# An antibody Fv against a Bradyrhizobium monooxygenase family protein

A proline at the start of a helix marks this site on the target, an antibiotic biosynthesis monooxygenase family protein from Bradyrhizobium. Around it lie glutamates, a partly hydrophobic loop and a short strand.

Target sequence: MIARLWCGRAGAQAAPDYVKHIAETVFPSLQGMRGHRGAELLRRTVDNKVEFLAVTYWDSLDDIRQFAGSNIELAKIEPRAEELLSDYDSFARHYELVHRASDPRDGRMILPGKAGAGGVKGAS

Starting Fv: VH: EVQLVESGGGLVQPGGSLRLSCAASGFISDNYVYSWVRQAPGKGPEWVANINNNDGTTHYVDSVKGRFTISRDNAKNSLYLQMNSLRAEDTAVYYCARSLIHFPLFKYWGQGTLVTVSS VL: DIQMTQSPSSLSASVGDRVTVTCRASEFINNKLNWYQQKPGKAPKVLIYAASNLRSGVPSRFSGSGSGTDFTLTISSLQPEDFATYYCQQYYSDLLTFGQGTKLEIK

Co-folded model of the target and the binder:
């Protein structure tokens, strides 16, 4: 599994609209694409701007071409994103996902034969 | 702020040559495509040529292939159109325009420069 | 080349009218279509991108719809500043093409 990471920055007033654009338009448009496995939008405040990190997950680098075109290193900038972001990275970075720890509070069904259902509960 | 300013238009005889320039200002990125778009009197816009700022790839409308050459000077943030073997049908206002690589949406336009090809 | 045909070529309407302009592609272009407004002596301005997305700052009386080959621009209540020429433009092909325009005039 490949993680594709991309970074951009918005002024404080535009930041909520960028979250809305990602949540309502960009990430939904990835659903149903071959090999797409999920997406996350992270943020932090840096000075008086909001820095966003978009993370999308894919089965292979080849699957990313449906979204990013033939040069997968080049960021795909939506017109609405250009309106909302003050600046952004020209390129995305690709990482192989080698390990992911489970959330112990995940409500997923436990397979038959495990001792106690509480094995997935966290102490939070 | 993004600004595009065209220059170099004028009157030229058929078969002549002319070089258009476009000075660009504002945010620079590899994610842009620069285009020339022309509009003949009383007609709709016609896309003429573009250059991809990332890889330098160019495209041309068939009617100008072999006669027109688009180029960029990144140090000067300038776009050029070399027009050779000019014809009467090349008469138009020529606009410089910028778009995103993945979305050829002409959001930013210059004021235009008039090219008249007449004997 | 992908040909873009607009209909009607001209239209007279009154302030407050609902106006519809159509654009047909000669082949499938998915939703890869933009709408522009142009006033005399000025460069075109983007209204709508990707068939239905309104550009920031464009009044909500403008809307776009369609996919495939048939597209519509609608102005729900015409204002005096909306009298202009309207163009569609496809970007499905690397060879970009515009429609011939629809001129909207005051009745």
């Amino acid at each position: 599994m490949i993680a594709r990471l991309w970074c951009g920055r918005a002024g404080a007033q535009a930041a909520p609209d960028y979250v809305k654009h990602i949540a309502e338009t960009v990430f939904p448009s990835l659903q149903g694409m071959r090999g797409h496995r999920g997406a996350e939008l992270l943020r932090r405040t840096v000075d008086n701007k909001v820095e966003f990190l978009a993370v999308t997950y894919w089965d292979s680098l080849d699957d990313i071409r449906q979204f990013a075109g033939s040069n997968i290193e080049l960021a795909k900038i939506e017109p609405r994103a250009e309106e909302l972001l003050s600046d952004y990275d020209s390129f995305a970075r690709h990482y192989e996902l080698v390990h992911r720890a489970s959330d112990p509070r995940d409500g997923r069904m436990i397979l038959p034969g495990k001792a106690g259902a509480g094995g997935v509960k966290g102490a939070s | 702020e993004v600004q595009l300013v065209e220059s170099g238009g004028g009157l030229v005889q058929p078969g002549g040559s002319l070089r258009l320039s476009c000075a660009a200002s504002g945010f620079i990125s590899d994610n842009y495509v620069y285009s020339w778009v022309r509009q003949a009197p009383g007609k709709g816009p016609e896309w003429v040529a573009n250059i991809n700022n990332n890889d330098g790839t160019t495209h041309y409308v068939d009617s100008v292939k072999g006669r027109f050459t688009i180029s960029r000077d990144n140090a000067k943030n300038s776009l050029y159109l070399q027009m050779n073997s000019l014809r009467a049908e090349d008469t138009a206002v020529y606009y410089c325009a910028r778009s995103l690589i993945h979305f050829p949406l002409f959001k930013y336009w210059g004021q235009g420069t008039l090219v008249t090809v007449s004997s | 080349d992908i040909q873009m045909t607009q209909s009607p070529s001209s239209l007279s309407a009154s302030v407050g009218d609902r106006v519809t302009v159509t654009c047909r592609a000669s082949e499938f272009i998915n939703n890869k279509l933009n709408w522009y407004q142009q006033k005399p002596g000025k460069a075109p301005k983007v209204l709508i991108y990707a068939a239905s997305n309104l550009r920031s700052g464009v009044p909500s009386r403008f809307s776009g719809s369609g996919s495939g080959t048939d597209f519509t621009l609608t102005i729900s209540s015409l204002q005096p500043e909306d009298f202009a020429t309207y163009y569609c433009q496809q970007y499905y092909s690397d060879l970009l093409t515009f429609g011939q325009g629809t001129k909207l005039e005051i009745k």

All structures and binding effects described here are computed predictions, not measurements. Binder residues carry the prefix H: (heavy chain) or L: (light chain), target residues carry none, and numbering is sequential along each chain.

Initially, H:L100, H:F103, H:L105 and L:Y49 surround the proline, P79, while H:R98 forms a salt bridge with E82. CDR-H1 lies along Y88, S90 and F91.

## The heavy-chain loops

Trial 1 changes N to Y at position H:54, which, according to the structural model, leaves binding essentially unaffected. The CDR-H2 asparagine rests against L74, whereas tyrosine also reaches F91 and hydrogen bonds to N71. The added contacts bring no evident benefit, and the starting design remains the running best.

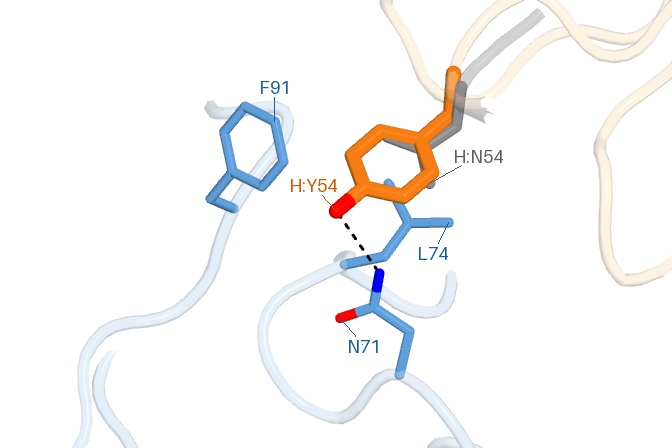
N to Y at H:54 near N71, L74 and F91, with the old side chain gray, the new orange and target residues blue. In every panel, a dashed line is a polar contact in that particular model; some don't hold up in repeat predictions, and the text doesn't count them.

Under trial 2, with D to L at H:30, Y to H at H:32 and F to Y at H:103, predicted affinity moves upward. H:L30 stays against S90 and F91 and adds a backbone hydrogen bond to S90, while H:N31 loses its bond to that residue. H:H32 preserves the bonds to E82 and Y88, and H:Y103 gains one to E78. No mutation can be credited alone, and all three are carried forward.

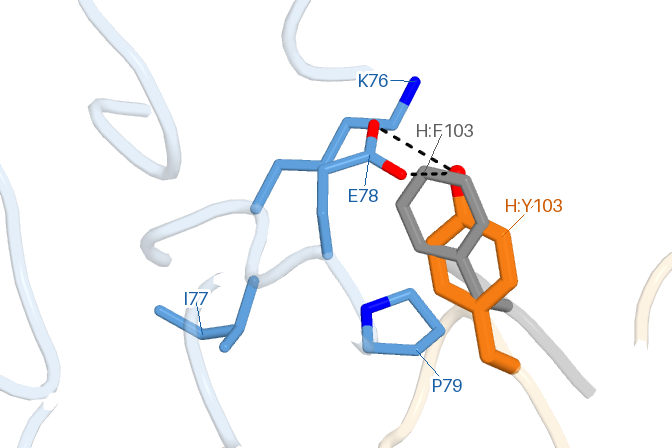
F to Y at H:103 beside K76, I77, E78 and P79.

With F to A at H:27 in place in trial 3, the target is predicted to be engaged worse than by the running best. The ring lies against D87 and Y88, beyond alanine's reach. H:L30 also loses its hold on S90, and H:H32 its bond to Y88, suggesting that the ring helps seat CDR-H1. Phenylalanine stays.

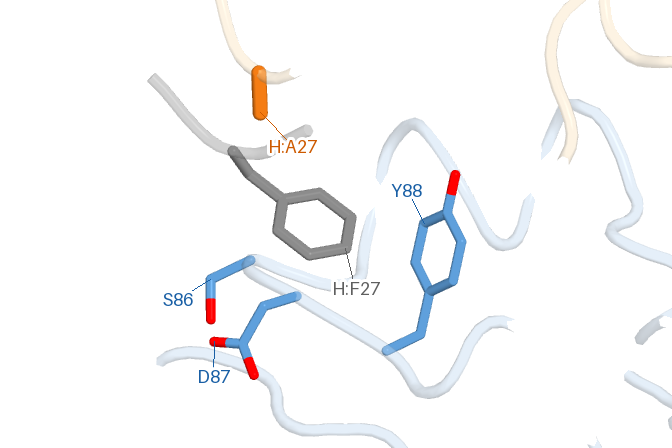
F to A at H:27 beside S86, D87 and Y88.

Trial 4 combines S to I at H:29, Y to V at H:103 and Y to F at H:108, and the model indicates greatly decreased binding. No reliable arrangement of the complex emerges, and the set is dropped. It removes the hydroxyl-bearing side chains that bond to S90 and E78, a plausible cost, while H:Y108 only grazes E82 beforehand.

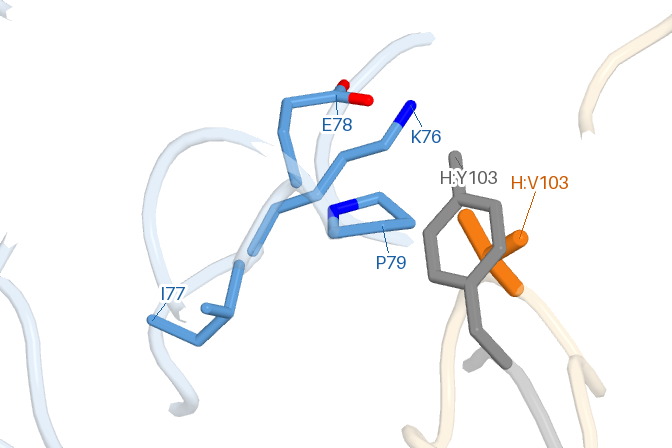
Y to V at H:103, shown with K76 through P79.

## Around the helix and the adjoining strand

Under trial 5, with L to V at H:30, L to F at H:100 and Y to S at L:49, computed affinity falls steeply. The original residues touch S90 and F91, I77 and E82, and P79, respectively. The variant cannot be placed with confidence, so crowding at H:100 or lost cover over P79 remains conjecture. None of the mutations is kept.

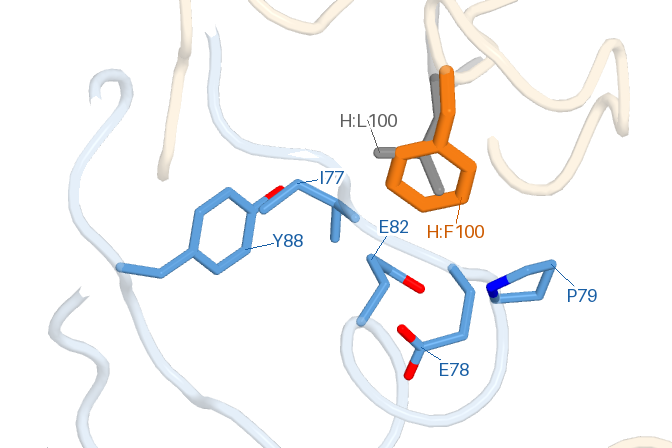
L to F at H:100 near I77, P79 and E82.

With L to F at H:105 in trial 6, the modelled Fv engages the target better than the running best does. Both residues sit against P79, but an aromatic face may suit the proline ring better than a branched chain. The mutation is retained, despite the loss of a backbone hydrogen bond between L:S56 and E83.

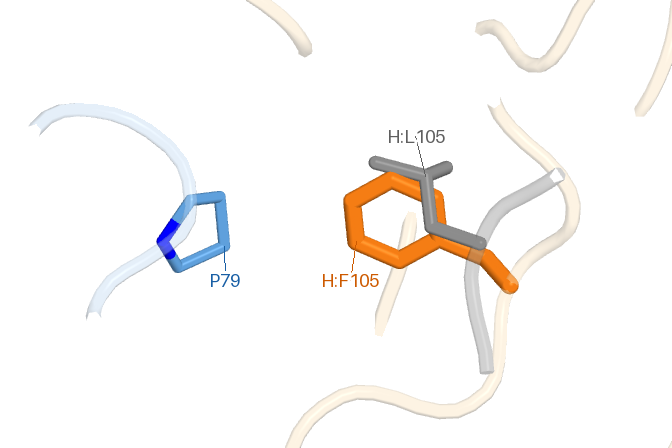
L to F at H:105 beside P79.

Trial 7 introduces F to L at H:27, S to Y at H:29 and L to V at H:30, which together decrease predicted binding. H:L27 touches only D87, where phenylalanine spans S86 to Y88. H:Y29 bonds to the backbone of Y88, but neither it nor H:V30 bonds to S90. H:H32 also loses E82, and new contacts from H:N31 and H:K107 apparently fail to compensate. The running best stands.

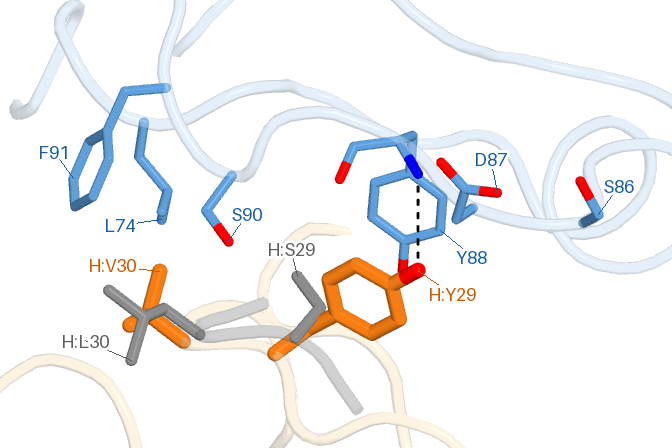
L to V at H:30 and S to Y at H:29 near Y88, S90 and F91.

## The target loop and the glutamates

Under N to Y at H:54, tried on the updated design in trial 8, expected affinity hardly moves. Asparagine now only brushes N71, L74 and F91, while tyrosine bonds to the first and lies against the others. It is not adopted.

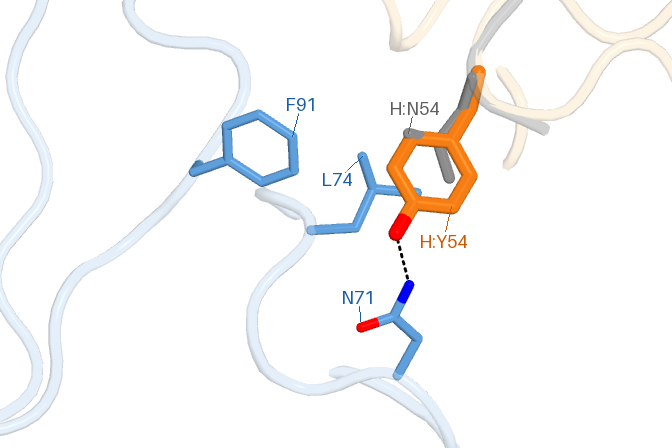
N to Y at H:54 beside N71, L74 and F91.

With L to E at H:100 in trial 9, predicted engagement is far worse than for the running best. Glutamate still touches I77 and E82 and even bonds to the backbone of I77, though H:N31 loses I77 and H:I101 loses L74. The likely penalty is a partly buried negative charge next to E82. Leucine stays.

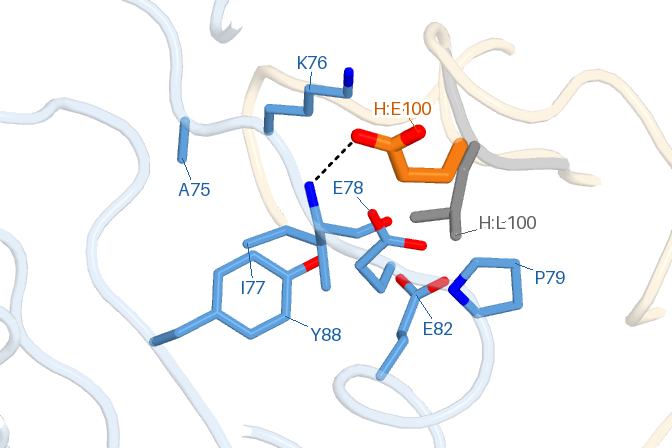
L to E at H:100 among I77, E78, P79 and E82.

Trial 10 makes R to Y at H:98, L to G at H:100 and Y to D at H:103, and according to the model binding decreases sharply. The variant finds no dependable placement and is discarded. Losing the E82 salt bridge, stripping the packing from I77 and bringing an acid toward E78 could each contribute.

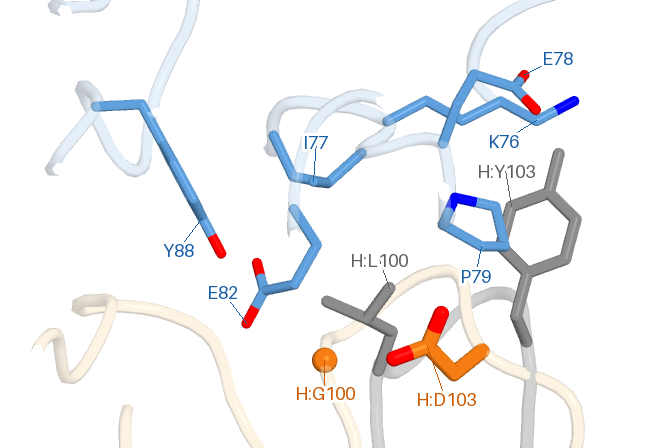
Y to D at H:103 and L to G at H:100, laid onto the earlier design's pose near I77, E78, P79 and E82.

Under Y to L at H:103 in trial 11, predicted affinity drops a long way. Tyrosine stretches across K76, I77, E78 and P79 and hydrogen bonds to E78, whereas leucine reaches only P79. Hydrophobicity alone seems insufficient without the breadth of a ring, and tyrosine is kept.

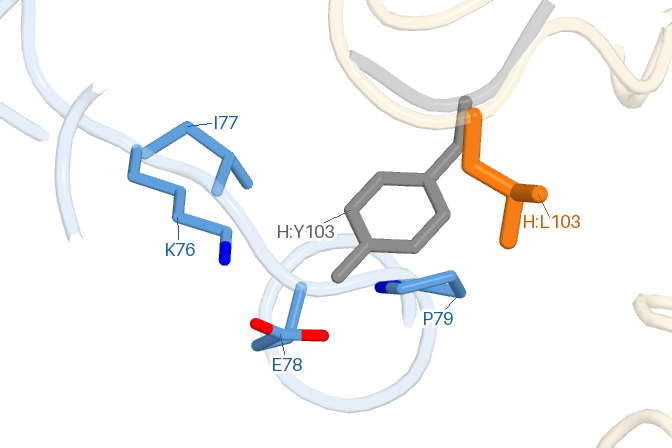
Y to L at H:103 beside K76, I77, E78 and P79.

## The rim of the interface

With L to R at H:30 in trial 12, the target is expected to be engaged about as well as by the running best. Arginine preserves the backbone bond to S90 and the packing against S90 and F91, perhaps because its aliphatic stem substitutes for leucine. Leucine remains.

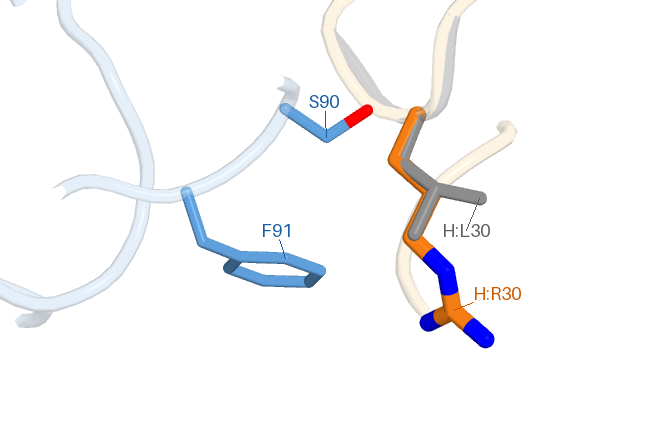
L to R at H:30 beside S90 and F91.

Trial 13 pairs N to L at H:53 with K to A at H:107, and modelled binding increases. Neither residue at H:53 holds a lasting contact with the target, and alanine gives up the lysine's salt bridge to E83. The contacts do not explain the gain, and both mutations are carried forward.

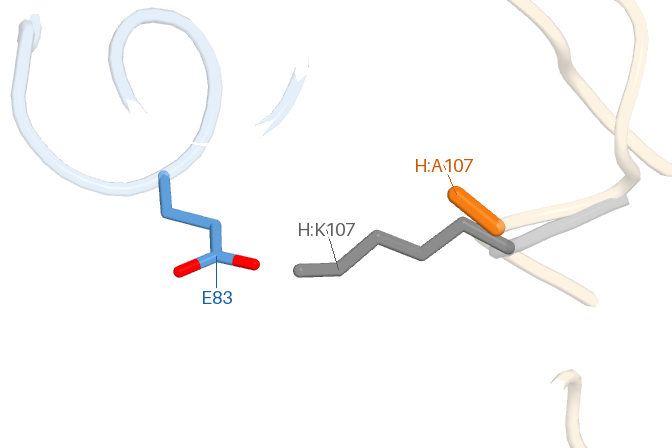
K to A at H:107 near E83.

Under N to Y at H:54 in trial 14, now next to H:L53, computed affinity stays roughly level. Tyrosine again replaces glancing contacts with a bond to N71 and packing against L74 and F91. The cost of displacing water may offset these gains, and asparagine stays.

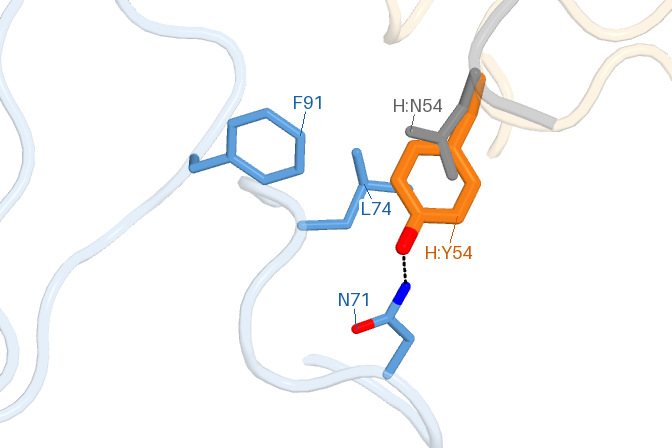
N to Y at H:54 facing N71, L74 and F91.

With N to Y at H:54 and T to I at H:57 in trial 15, predicted engagement about matches that of the running best. Tyrosine makes the same contacts, while H:57 has no stable target partner as either residue. Neither mutation is kept.

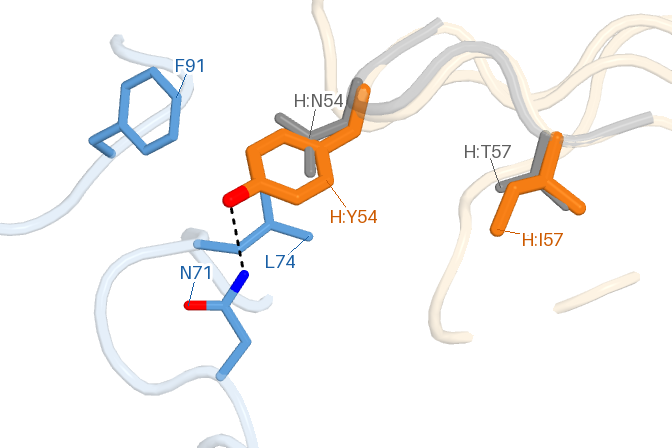
N to Y at H:54 and T to I at H:57, shown with N71, L74 and F91.

Trial 16 joins N to Y at H:54 with N to D at L:31, leaving modelled binding essentially unchanged. Tyrosine bonds to N71 as before, and L:31 in CDR-L1 makes no persistent target contact, whether neutral or charged. The pair is set aside.

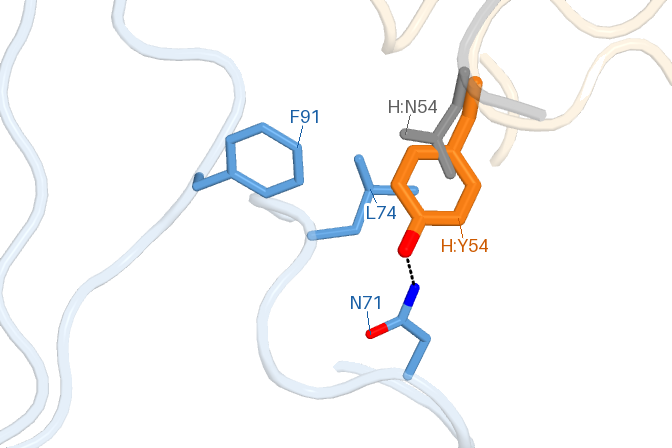
N to Y at H:54 alongside N71, L74 and F91.

Under N to Y at H:54 and Y to W at L:91 in trial 17, predicted affinity shows no clear shift. H:Y54 meets N71, L74 and F91, and L:S56 gains a hydrogen bond to R80, but neither ring at L:91 settles against the target. The running best is unchanged.

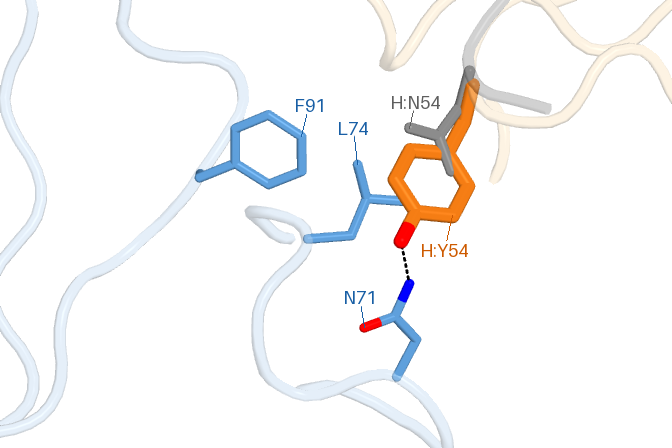
N to Y at H:54 next to N71, L74 and F91.

## The interface as a whole

The best design comes from trial 13. It carries H:L30, H:H32, H:L53, H:Y103, H:F105 and H:A107, has a confidently modelled interface, and is predicted to bind far better than the starting Fv.

Final Fv: VH: EVQLVESGGGLVQPGGSLRLSCAASGFISLNHVYSWVRQAPGKGPEWVANINLNDGTTHYVDSVKGRFTISRDNAKNSLYLQMNSLRAEDTAVYYCARSLIHYPFFAYWGQGTLVTVSS VL: DIQMTQSPSSLSASVGDRVTVTCRASEFINNKLNWYQQKPGKAPKVLIYAASNLRSGVPSRFSGSGSGTDFTLTISSLQPEDFATYYCQQYYSDLLTFGQGTKLEIK

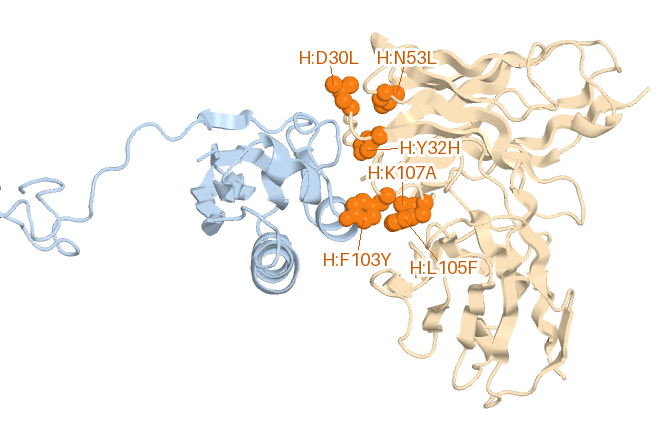
The final complex, with the target pale blue, the binder pale orange and side chains that differ from the start as orange spheres.

The predictions favor aromatic cover around P79, with tyrosine at H:103 bonding to E78 and phenylalanine at H:105, together with nonpolar leucine at H:100 against I77. Along the strand they favor phenylalanine at H:27. Polar contacts join H:S29 to S90, H:H32 to E82 and Y88, H:R98 to E82, and L:R55 and L:S56 to E83, while L:Y49 rests on P79, although no trial isolates these residues. H:30 accepts leucine or arginine, and tyrosine at H:54 offers no predicted advantage. The changes most clearly disfavored are an acid at H:100 and replacement of the ring at H:27 or H:103 with a smaller aliphatic side chain.